The target was an AlpA family phage regulatory protein, with the sequence: MSEKQSRLLDLKAVELKTSLPKSTIYDWIRTGYFPPSILFGEGKRKIARWLESDIDCWIEKHRMAS

The starting binder was a nanobody (VHH), numbered sequentially along its chain: EVQLVESGGGVVQPGGSLRLSCAASGFTISNYWMYWYRQAAGIERELIAAITLYGNIVYVDSVKGRFTISRDNSENTMYLQMNSLRAEDTGLYYCARLDLRKIKGPNLRDYIWGQGTLVTVSS

The two are predicted to dock like this:
Amino acid sequence: MSEKQSRLLDLKAVELKTSLPKSTIYDWIRTGYFPPSILFGEGKRKIARWLESDIDCWIEKHRMAS
Amino acid sequence: EVQLVESGGGVVQPGGSLRLSCAASGFTISNYWMYWYRQAAGIERELIAAITLYGNIVYVDSVKGRFTISRDNSENTMYLQMNSLRAEDTGLYYCARLDLRKIKGPNLRDYIWGQGTLVTVSS
Repeated sequence: MSEKQSRLLDLKAVELKTSLPKSTIYDWIRTGYFPPSILFGEGKRKIARWLESDIDCWIEKHRMAS
Repeated sequence: EVQLVESGGGVVQPGGSLRLSCAASGFTISNYWMYWYRQAAGIERELIAAITLYGNIVYVDSVKGRFTISRDNSENTMYLQMNSLRAEDTGLYYCARLDLRKIKGPNLRDYIWGQGTLVTVSS
């Protein structure tokens, strides 16, 4: 379905986009309620990024009618 | 018991194709974010592709346009179609799922891994 790769977000961008604090984001990832980050990078350095389309899908799934 | 078994690796010439399979047991693959990683000799595992619970797909730049991730929920299996293979694609290919009970931060040790399937691209 999606051939286009959406923008990658860091934690700050996810906090801003969802209005969720860092602690809630990670708590909800742990319970399976919120999309997890994806670990990018070669070698020892890994960085966590979220796919914006995942975050958009999560928001759509959980928001009230708009 | 959660288990992932990769298969389909082999030796191919540059420009060739392979399709890797990741058979999952102990969980329903469509309920989780699923990943392909690869590891070249002497290097840490690197992400190459992911398919998310919502069906969104991620590729790293080095494989875009050449690799295709997919899943077949009726077979509980994820696939990686690899086309236009290059020598630098040589490595051990792993599929992975997050272990949600262990997530403390972004860390590869919080993944459940298969044993890997070896892909060798040589002329």

Nothing was measured experimentally; all structures and binding outcomes were computational predictions.

The first mutant, p.Trp33Asn in CDR1, was superior to the starting design by the score and was carried forward. The tryptophan had rested against target Pro35, Pro36 and Asp54, hydrogen bonding to the aspartate. Asparagine kept only the Pro36 contact, while binder Tyr35 gained a hydrogen bond to the backbone of target Ser37. The smaller residue may have let its neighbours settle more favorably.

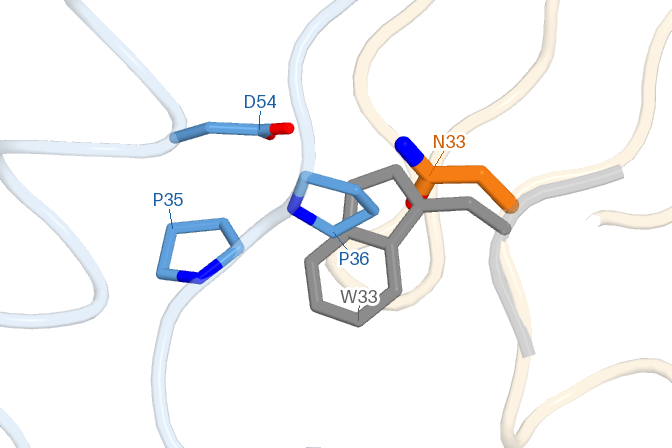
The p.Trp33Asn change, with the old side chain gray, the new one orange, and target Pro35, Pro36 and Asp54 blue. Throughout, dashed lines are the polar contacts of just the one model drawn; the text goes by what most predictions agree on, which may be fewer bonds.

In CDR2, p.Tyr54Arg was far inferior to the best design so far and was discarded. The tyrosine had covered target Pro35 and the helix residues Asp54, Cys57 and Trp58. The mutant could not be placed reliably on the target, suggesting that a flexible, charged chain was a poor substitute for the ring.

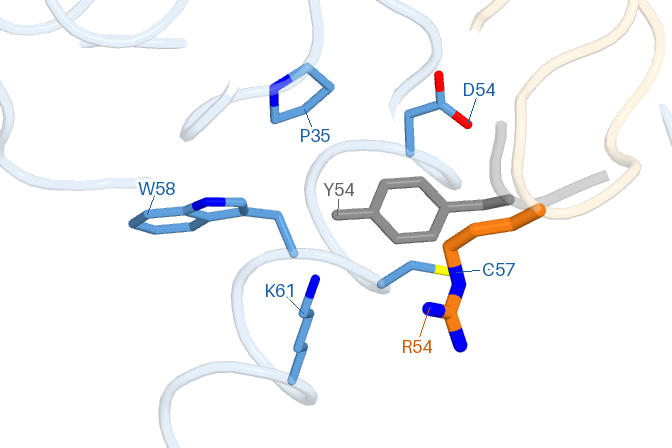
The p.Tyr54Arg mutant laid onto the earlier pose, with target Pro35, Asp54, Cys57, Trp58 and Lys61.

The CDR1 change p.Tyr35Trp also proved far inferior by the score. Tyrosine had lain against target Ile38 while bonding to the Ser37 backbone. No trustworthy complex emerged with tryptophan, which lacks the hydroxyl and was perhaps too bulky beside this strand.

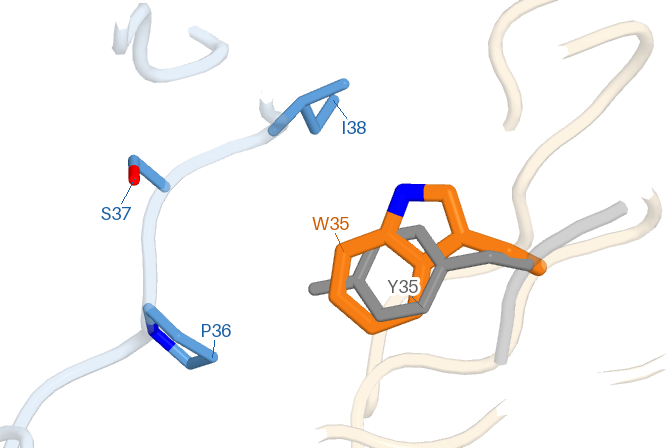
The p.Tyr35Trp change beside target Pro36, Ser37 and Ile38.

Combining p.Ala50Lys + p.Leu100Asp gave a far inferior mutant, which was dropped. Ala50 in CDR2 had only grazed target Ile38, and Leu100 in CDR3 had been marginally in reach of target Ile29, Arg30 and Gly32. Either new charge might have been costly near nonpolar groups, but there was no dependable pose, and their effects could not be separated.

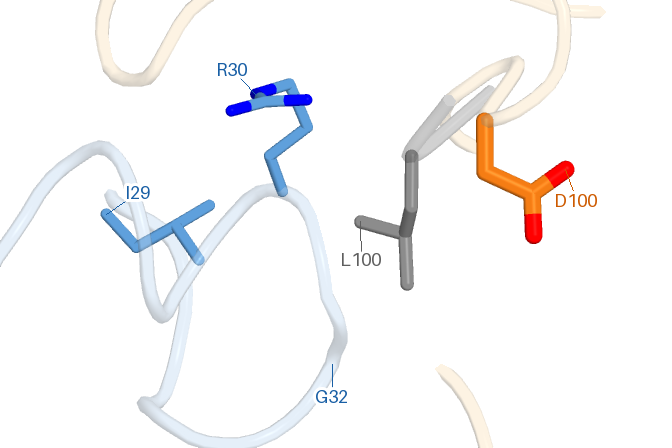
The p.Leu100Asp change, with the mutant laid onto the earlier pose, near target Ile29, Arg30 and Gly32.

By the score, p.Leu100Ile was about level with the best design so far, and leucine stayed. Both isomers brushed target Ile29, Arg30 and Gly32, so this loose contact seemed indifferent to side-chain branching.

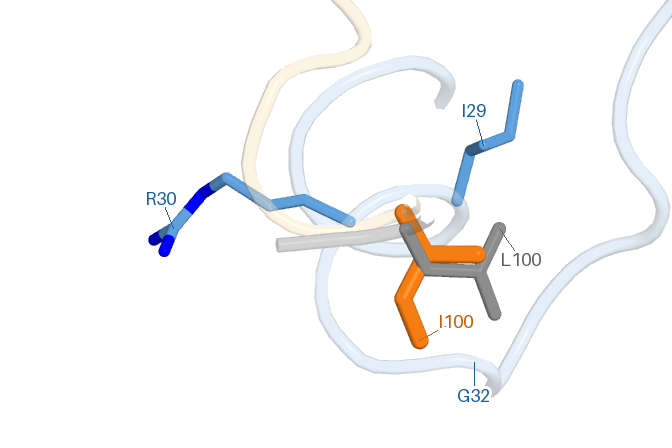
The p.Leu100Ile change with target Ile29, Arg30 and Gly32.

The CDR3 mutant p.Leu98Asp + p.Leu100Glu was superior and became the best design so far. Asp98 retained the contact with target Pro36, whereas Glu100 only skimmed target Arg30. Further along the loop, binder Arg109 gained hydrogen bonds to the side chain and backbone of target Ser37, and binder Asn107 bonded to the backbone of target Ala48. Binder Tyr35 and Tyr37 lost their bonds to the target backbone. This redistribution may have helped, although neither change could yet be credited alone.

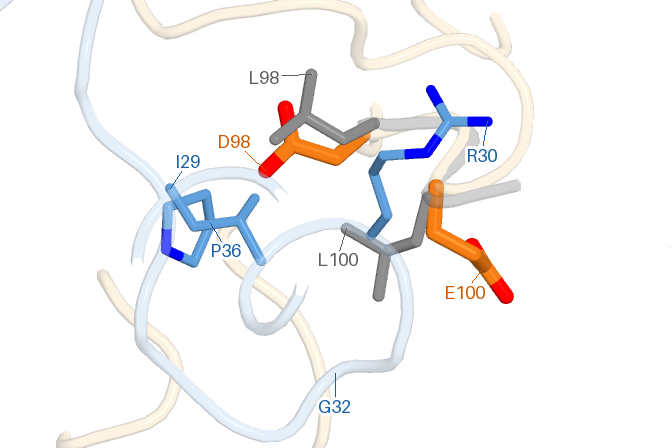
The p.Leu98Asp + p.Leu100Glu changes with target Ile29, Arg30, Gly32 and Pro36.

With p.Arg109Tyr in CDR3, the score was essentially unchanged, and arginine was retained. Tyrosine gave up the bond to the backbone of target Ser37 but still bonded to its side chain and leaned on target Leu39. A positive charge thus appeared dispensable if the residue offered reach and a polar tip.

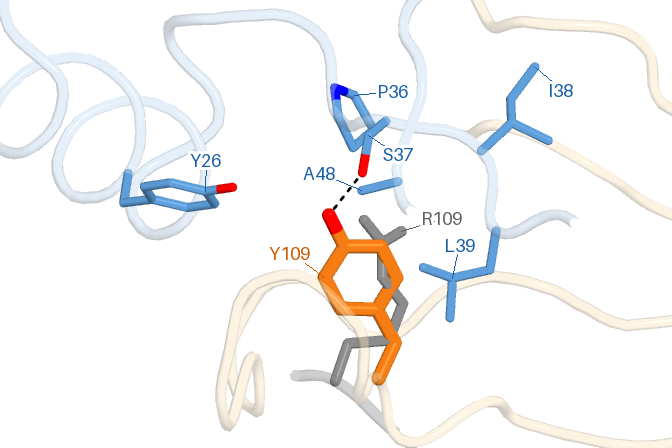
The p.Arg109Tyr change among target residues including Ser37, Ile38 and Leu39.

The CDR2 mutant p.Tyr59Glu was comparable to the best design so far and was not adopted. A hydrogen bond from this position's backbone to target Gln5 faded to a slight contact, while binder Val58 shifted from target Gln5 to Leu51. These differences were presumably minor or offset one another.

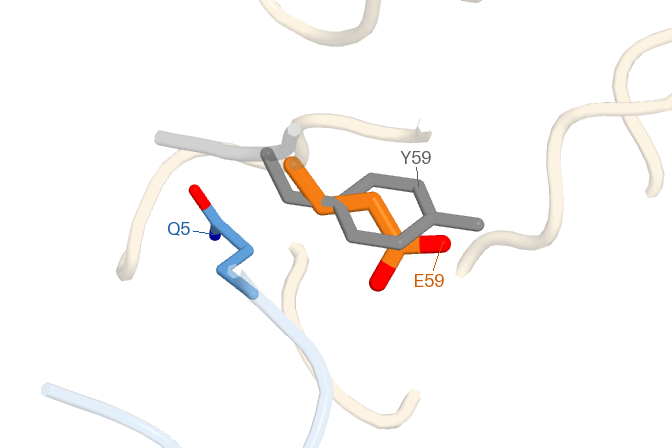
The p.Tyr59Glu change next to target Gln5.

Neither superior nor inferior by the score, p.Asn107Ile in CDR3 was set aside. The hydrogen bond to the backbone of target Ala48 disappeared, leaving isoleucine at the fringe of target Leu39, Lys46 and Ala48. That bond apparently contributed little.

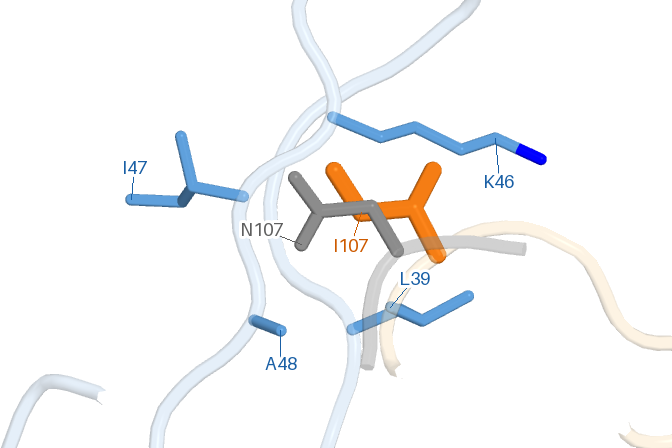
The p.Asn107Ile change with target Leu39, Lys46, Ile47 and Ala48.

The change p.Asn56Lys in CDR2 was far inferior and was rejected. Asparagine had hydrogen bonded to both Ser53 and Asp54 on the target helix, whereas lysine merely rested against Ser53. Although a positive charge might seem suited to the nearby aspartate, the short amide probably supplied a bonding geometry that the long lysine could not. New hydrogen bonds from binder Asn33 and Tyr35 did not compensate.

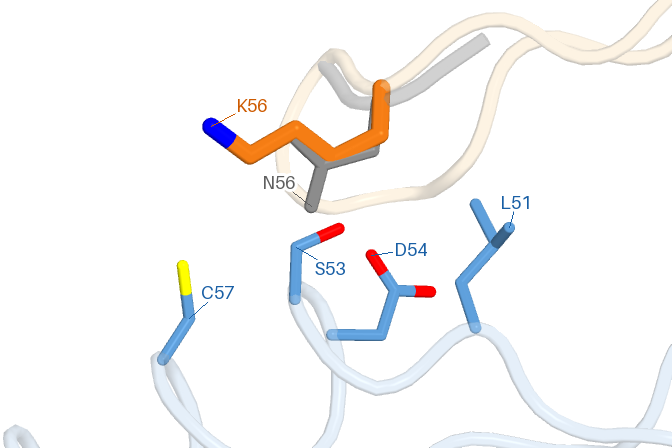
The p.Asn56Lys change beside target Leu51, Ser53, Asp54 and Cys57.

Reversing a CDR3 charge with p.Lys104Glu left the score about the same, so lysine remained. It had made only glancing contact with target Tyr26 and Arg30, and glutamate found no lasting partner, consistent with a peripheral position.

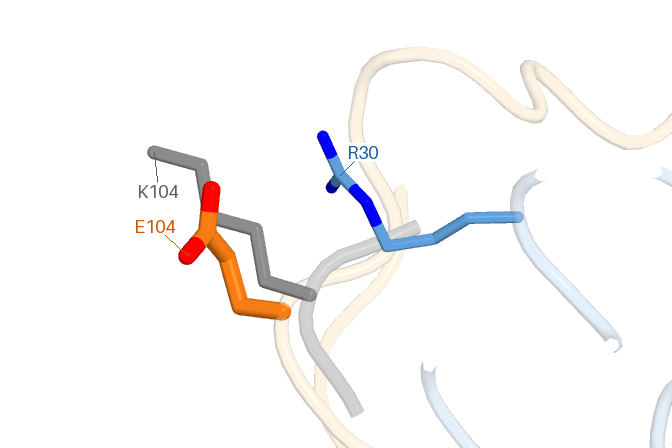
The p.Lys104Glu change and target Arg30.

The reversion p.Glu100Leu was far superior by the score and became the best design so far. With Asp98 still present, the restored leucine now sat firmly against target Arg30 and Pro36, suggesting that nonpolar packing suited this site better than an acid facing the arginine. Binder Asn33 gained a hydrogen bond to the backbone of target Pro36, and binder Leu53 and Val58 met target Pro35 and Leu51, respectively. Because this mutant differed from the first only by p.Leu98Asp, that change emerged as the useful half of the earlier pair.

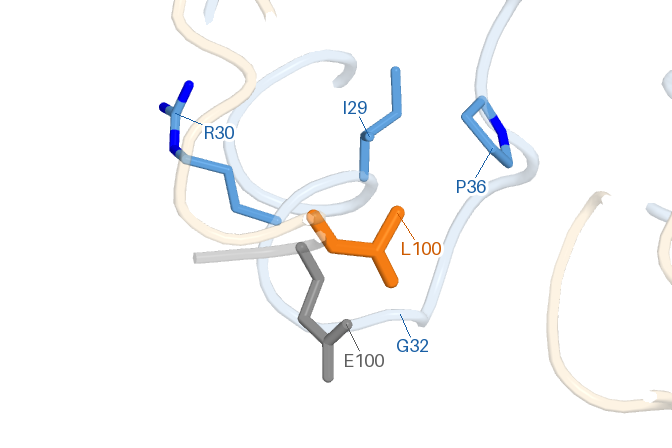
The p.Glu100Leu change with target Ile29, Arg30, Gly32 and Pro36.

Another reversion, p.Asn33Trp, was far inferior, and asparagine was kept. Tryptophan recovered its contacts with target Pro35 and Asp54 but forfeited the bond to the Pro36 backbone. Meanwhile, binder Leu53 and Tyr54 parted from target Pro35, and binder Leu100 from target Arg30. The large ring seemed to make its own contacts at its neighbours' expense.

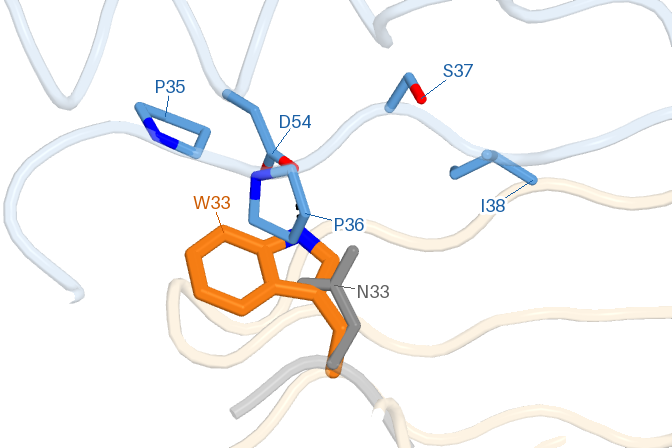
The p.Asn33Trp change with target Pro35, Pro36, Ser37, Ile38 and Asp54.

By the score, p.Tyr54Ile was far inferior to the best design so far. Isoleucine still reached target Asp54 and Cys57 but no longer Pro35 or Trp58. Together with the arginine result, this implied that the patch favored the breadth of an aromatic ring over length or hydrophobicity alone.

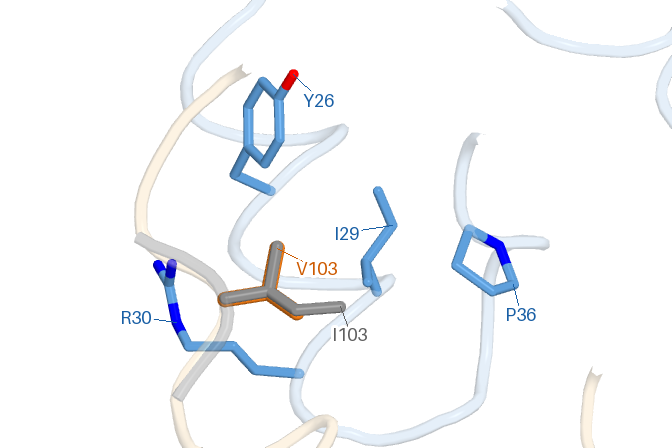
The p.Tyr54Ile change was not the only one examined at an aliphatic contact. Shown here is p.Ile103Val, with target Tyr26, Ile29, Arg30 and Pro36.

The CDR3 mutant p.Ile103Val, tested just before p.Tyr54Ile and against the same design, was about equal by the score; neither change was carried forward. Valine preserved both the packing against target Tyr26 and Ile29 and the main-chain hydrogen bond to target Arg30, so the extra carbon of isoleucine seemed unnecessary.

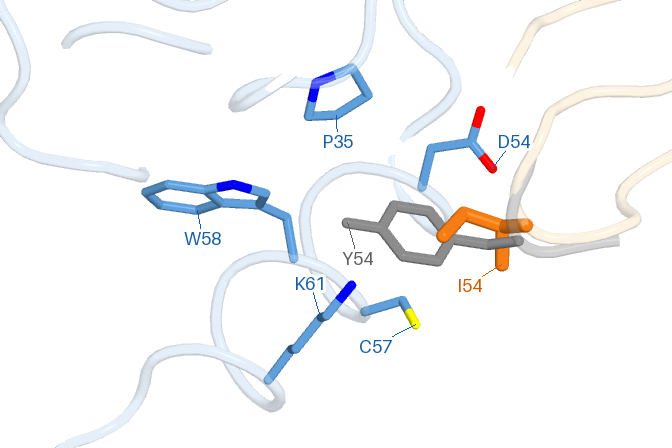
The p.Tyr54Ile change with target Pro35, Asp54, Cys57, Trp58 and Lys61.

The mutant p.Arg109Asp proved far inferior and was discarded. Arginine's hydrogen bonds to target Ser37 and its contact with Leu39 vanished, and aspartate formed nothing stable in their place. Since tyrosine had been tolerated, short reach or negative charge was a likelier cause than loss of the positive charge.

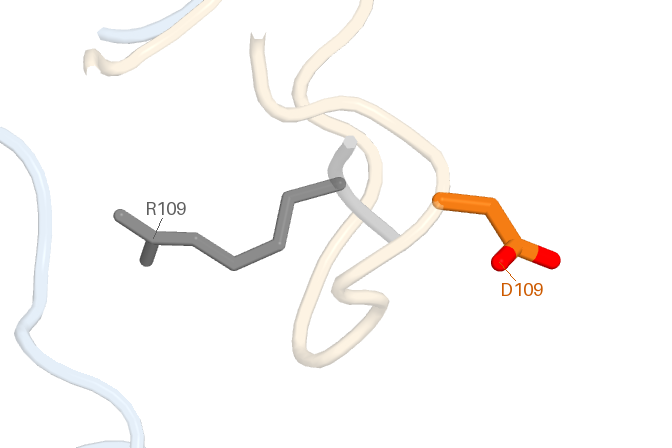
The p.Arg109Asp change, with the old binder laid onto the new pose and no target residue close enough to draw.

Pairing p.Tyr35Phe + p.Leu100Asp produced a far inferior mutant, and neither change was kept. Phenylalanine maintained the contact with target Ile38, whereas aspartate lost leucine's hold on target Arg30 and Pro36. This cast suspicion on the acid, though the pair did not isolate it.

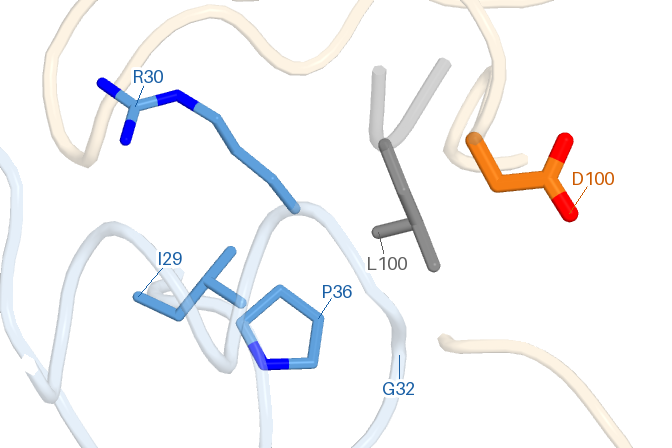
The p.Leu100Asp change with target Ile29, Arg30, Gly32 and Pro36.

The combination p.Asn56Ser + p.Arg109Asp was likewise far inferior by the score and was dropped. Serine bonded to target Asp54 but not Ser53, and Asp109 again lost touch with the target. Because p.Arg109Asp had been so damaging alone, the effect of serine remained uncertain.

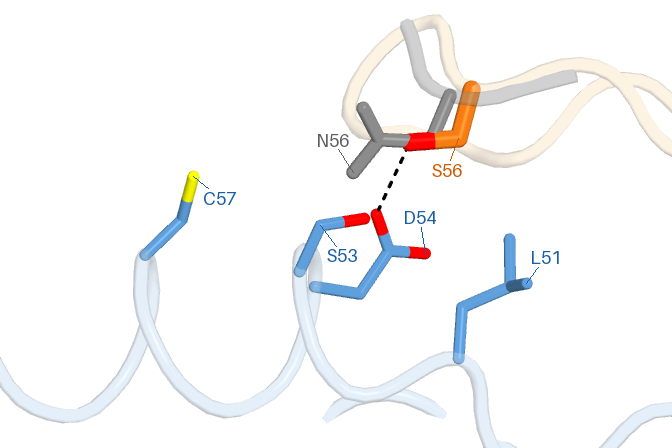
The p.Asn56Ser change beside target Leu51, Ser53, Asp54 and Cys57.

In CDR3, p.Asp98Leu + p.Asn107Ile was far inferior to the best design so far. Leucine pressed against target Pro36, which aspartate had only grazed, and position 107 stayed marginal. However, binder Leu53, Val58 and Leu100 lost their respective contacts with target Pro35, Leu51 and Arg30. The earlier neutrality of p.Asn107Ile pointed toward the loss of Asp98, whose own faint contacts did not explain its value; it may have influenced the shape of the loop.

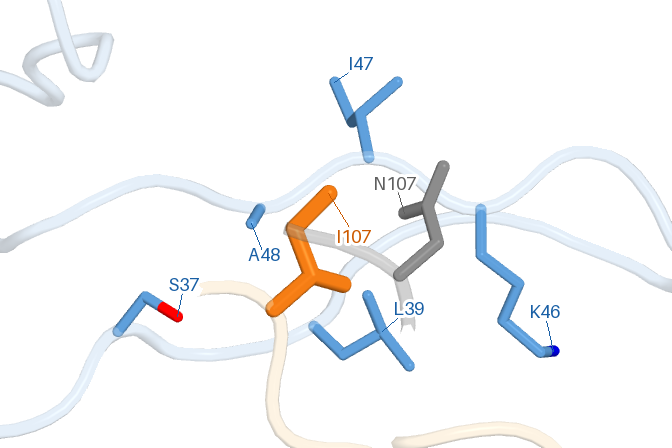
The p.Asn107Ile change with target Ser37, Leu39, Lys46, Ile47 and Ala48.

The best design overall carried p.Trp33Asn + p.Leu98Asp. It was far superior to the start by the score, and its interface was predicted with confidence. Its sequence was: EVQLVESGGGVVQPGGSLRLSCAASGFTISNYNMYWYRQAAGIERELIAAITLYGNIVYVDSVKGRFTISRDNSENTMYLQMNSLRAEDTGLYYCARDDLRKIKGPNLRDYIWGQGTLVTVSS

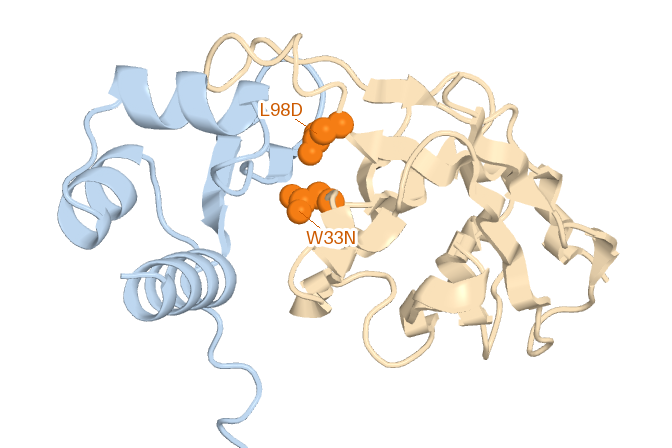
The whole final complex, with the target pale blue, the binder pale orange and the side chains of p.Trp33Asn + p.Leu98Asp as orange spheres.

Against this target, the predictions favored a CDR2 with an aromatic Tyr54 spanning target Pro35, Asp54, Cys57 and Trp58, flanked by short polar residues: Thr52 bonding to target Asp54, and Asn56 to target Ser53 and Asp54. In CDR1 they favored a compact Asn33 at target Pro36 and Tyr35 against target Ile38, while binder Leu47 and Val58 covered target Phe40. In CDR3 they favored Asp98, aliphatic residues at 100 and 103 around target Tyr26, Ile29, Arg30 and Pro36, and a long hydrogen-bonding residue at 109, arginine or tyrosine, reaching target Ser37 and Leu39. Binder positions 59, 104 and 107 tolerated the single changes tried. Predicted binding suffered with tryptophan at 33 or 35, arginine or isoleucine at 54, lysine at 56, and acidic residues at 100 or 109.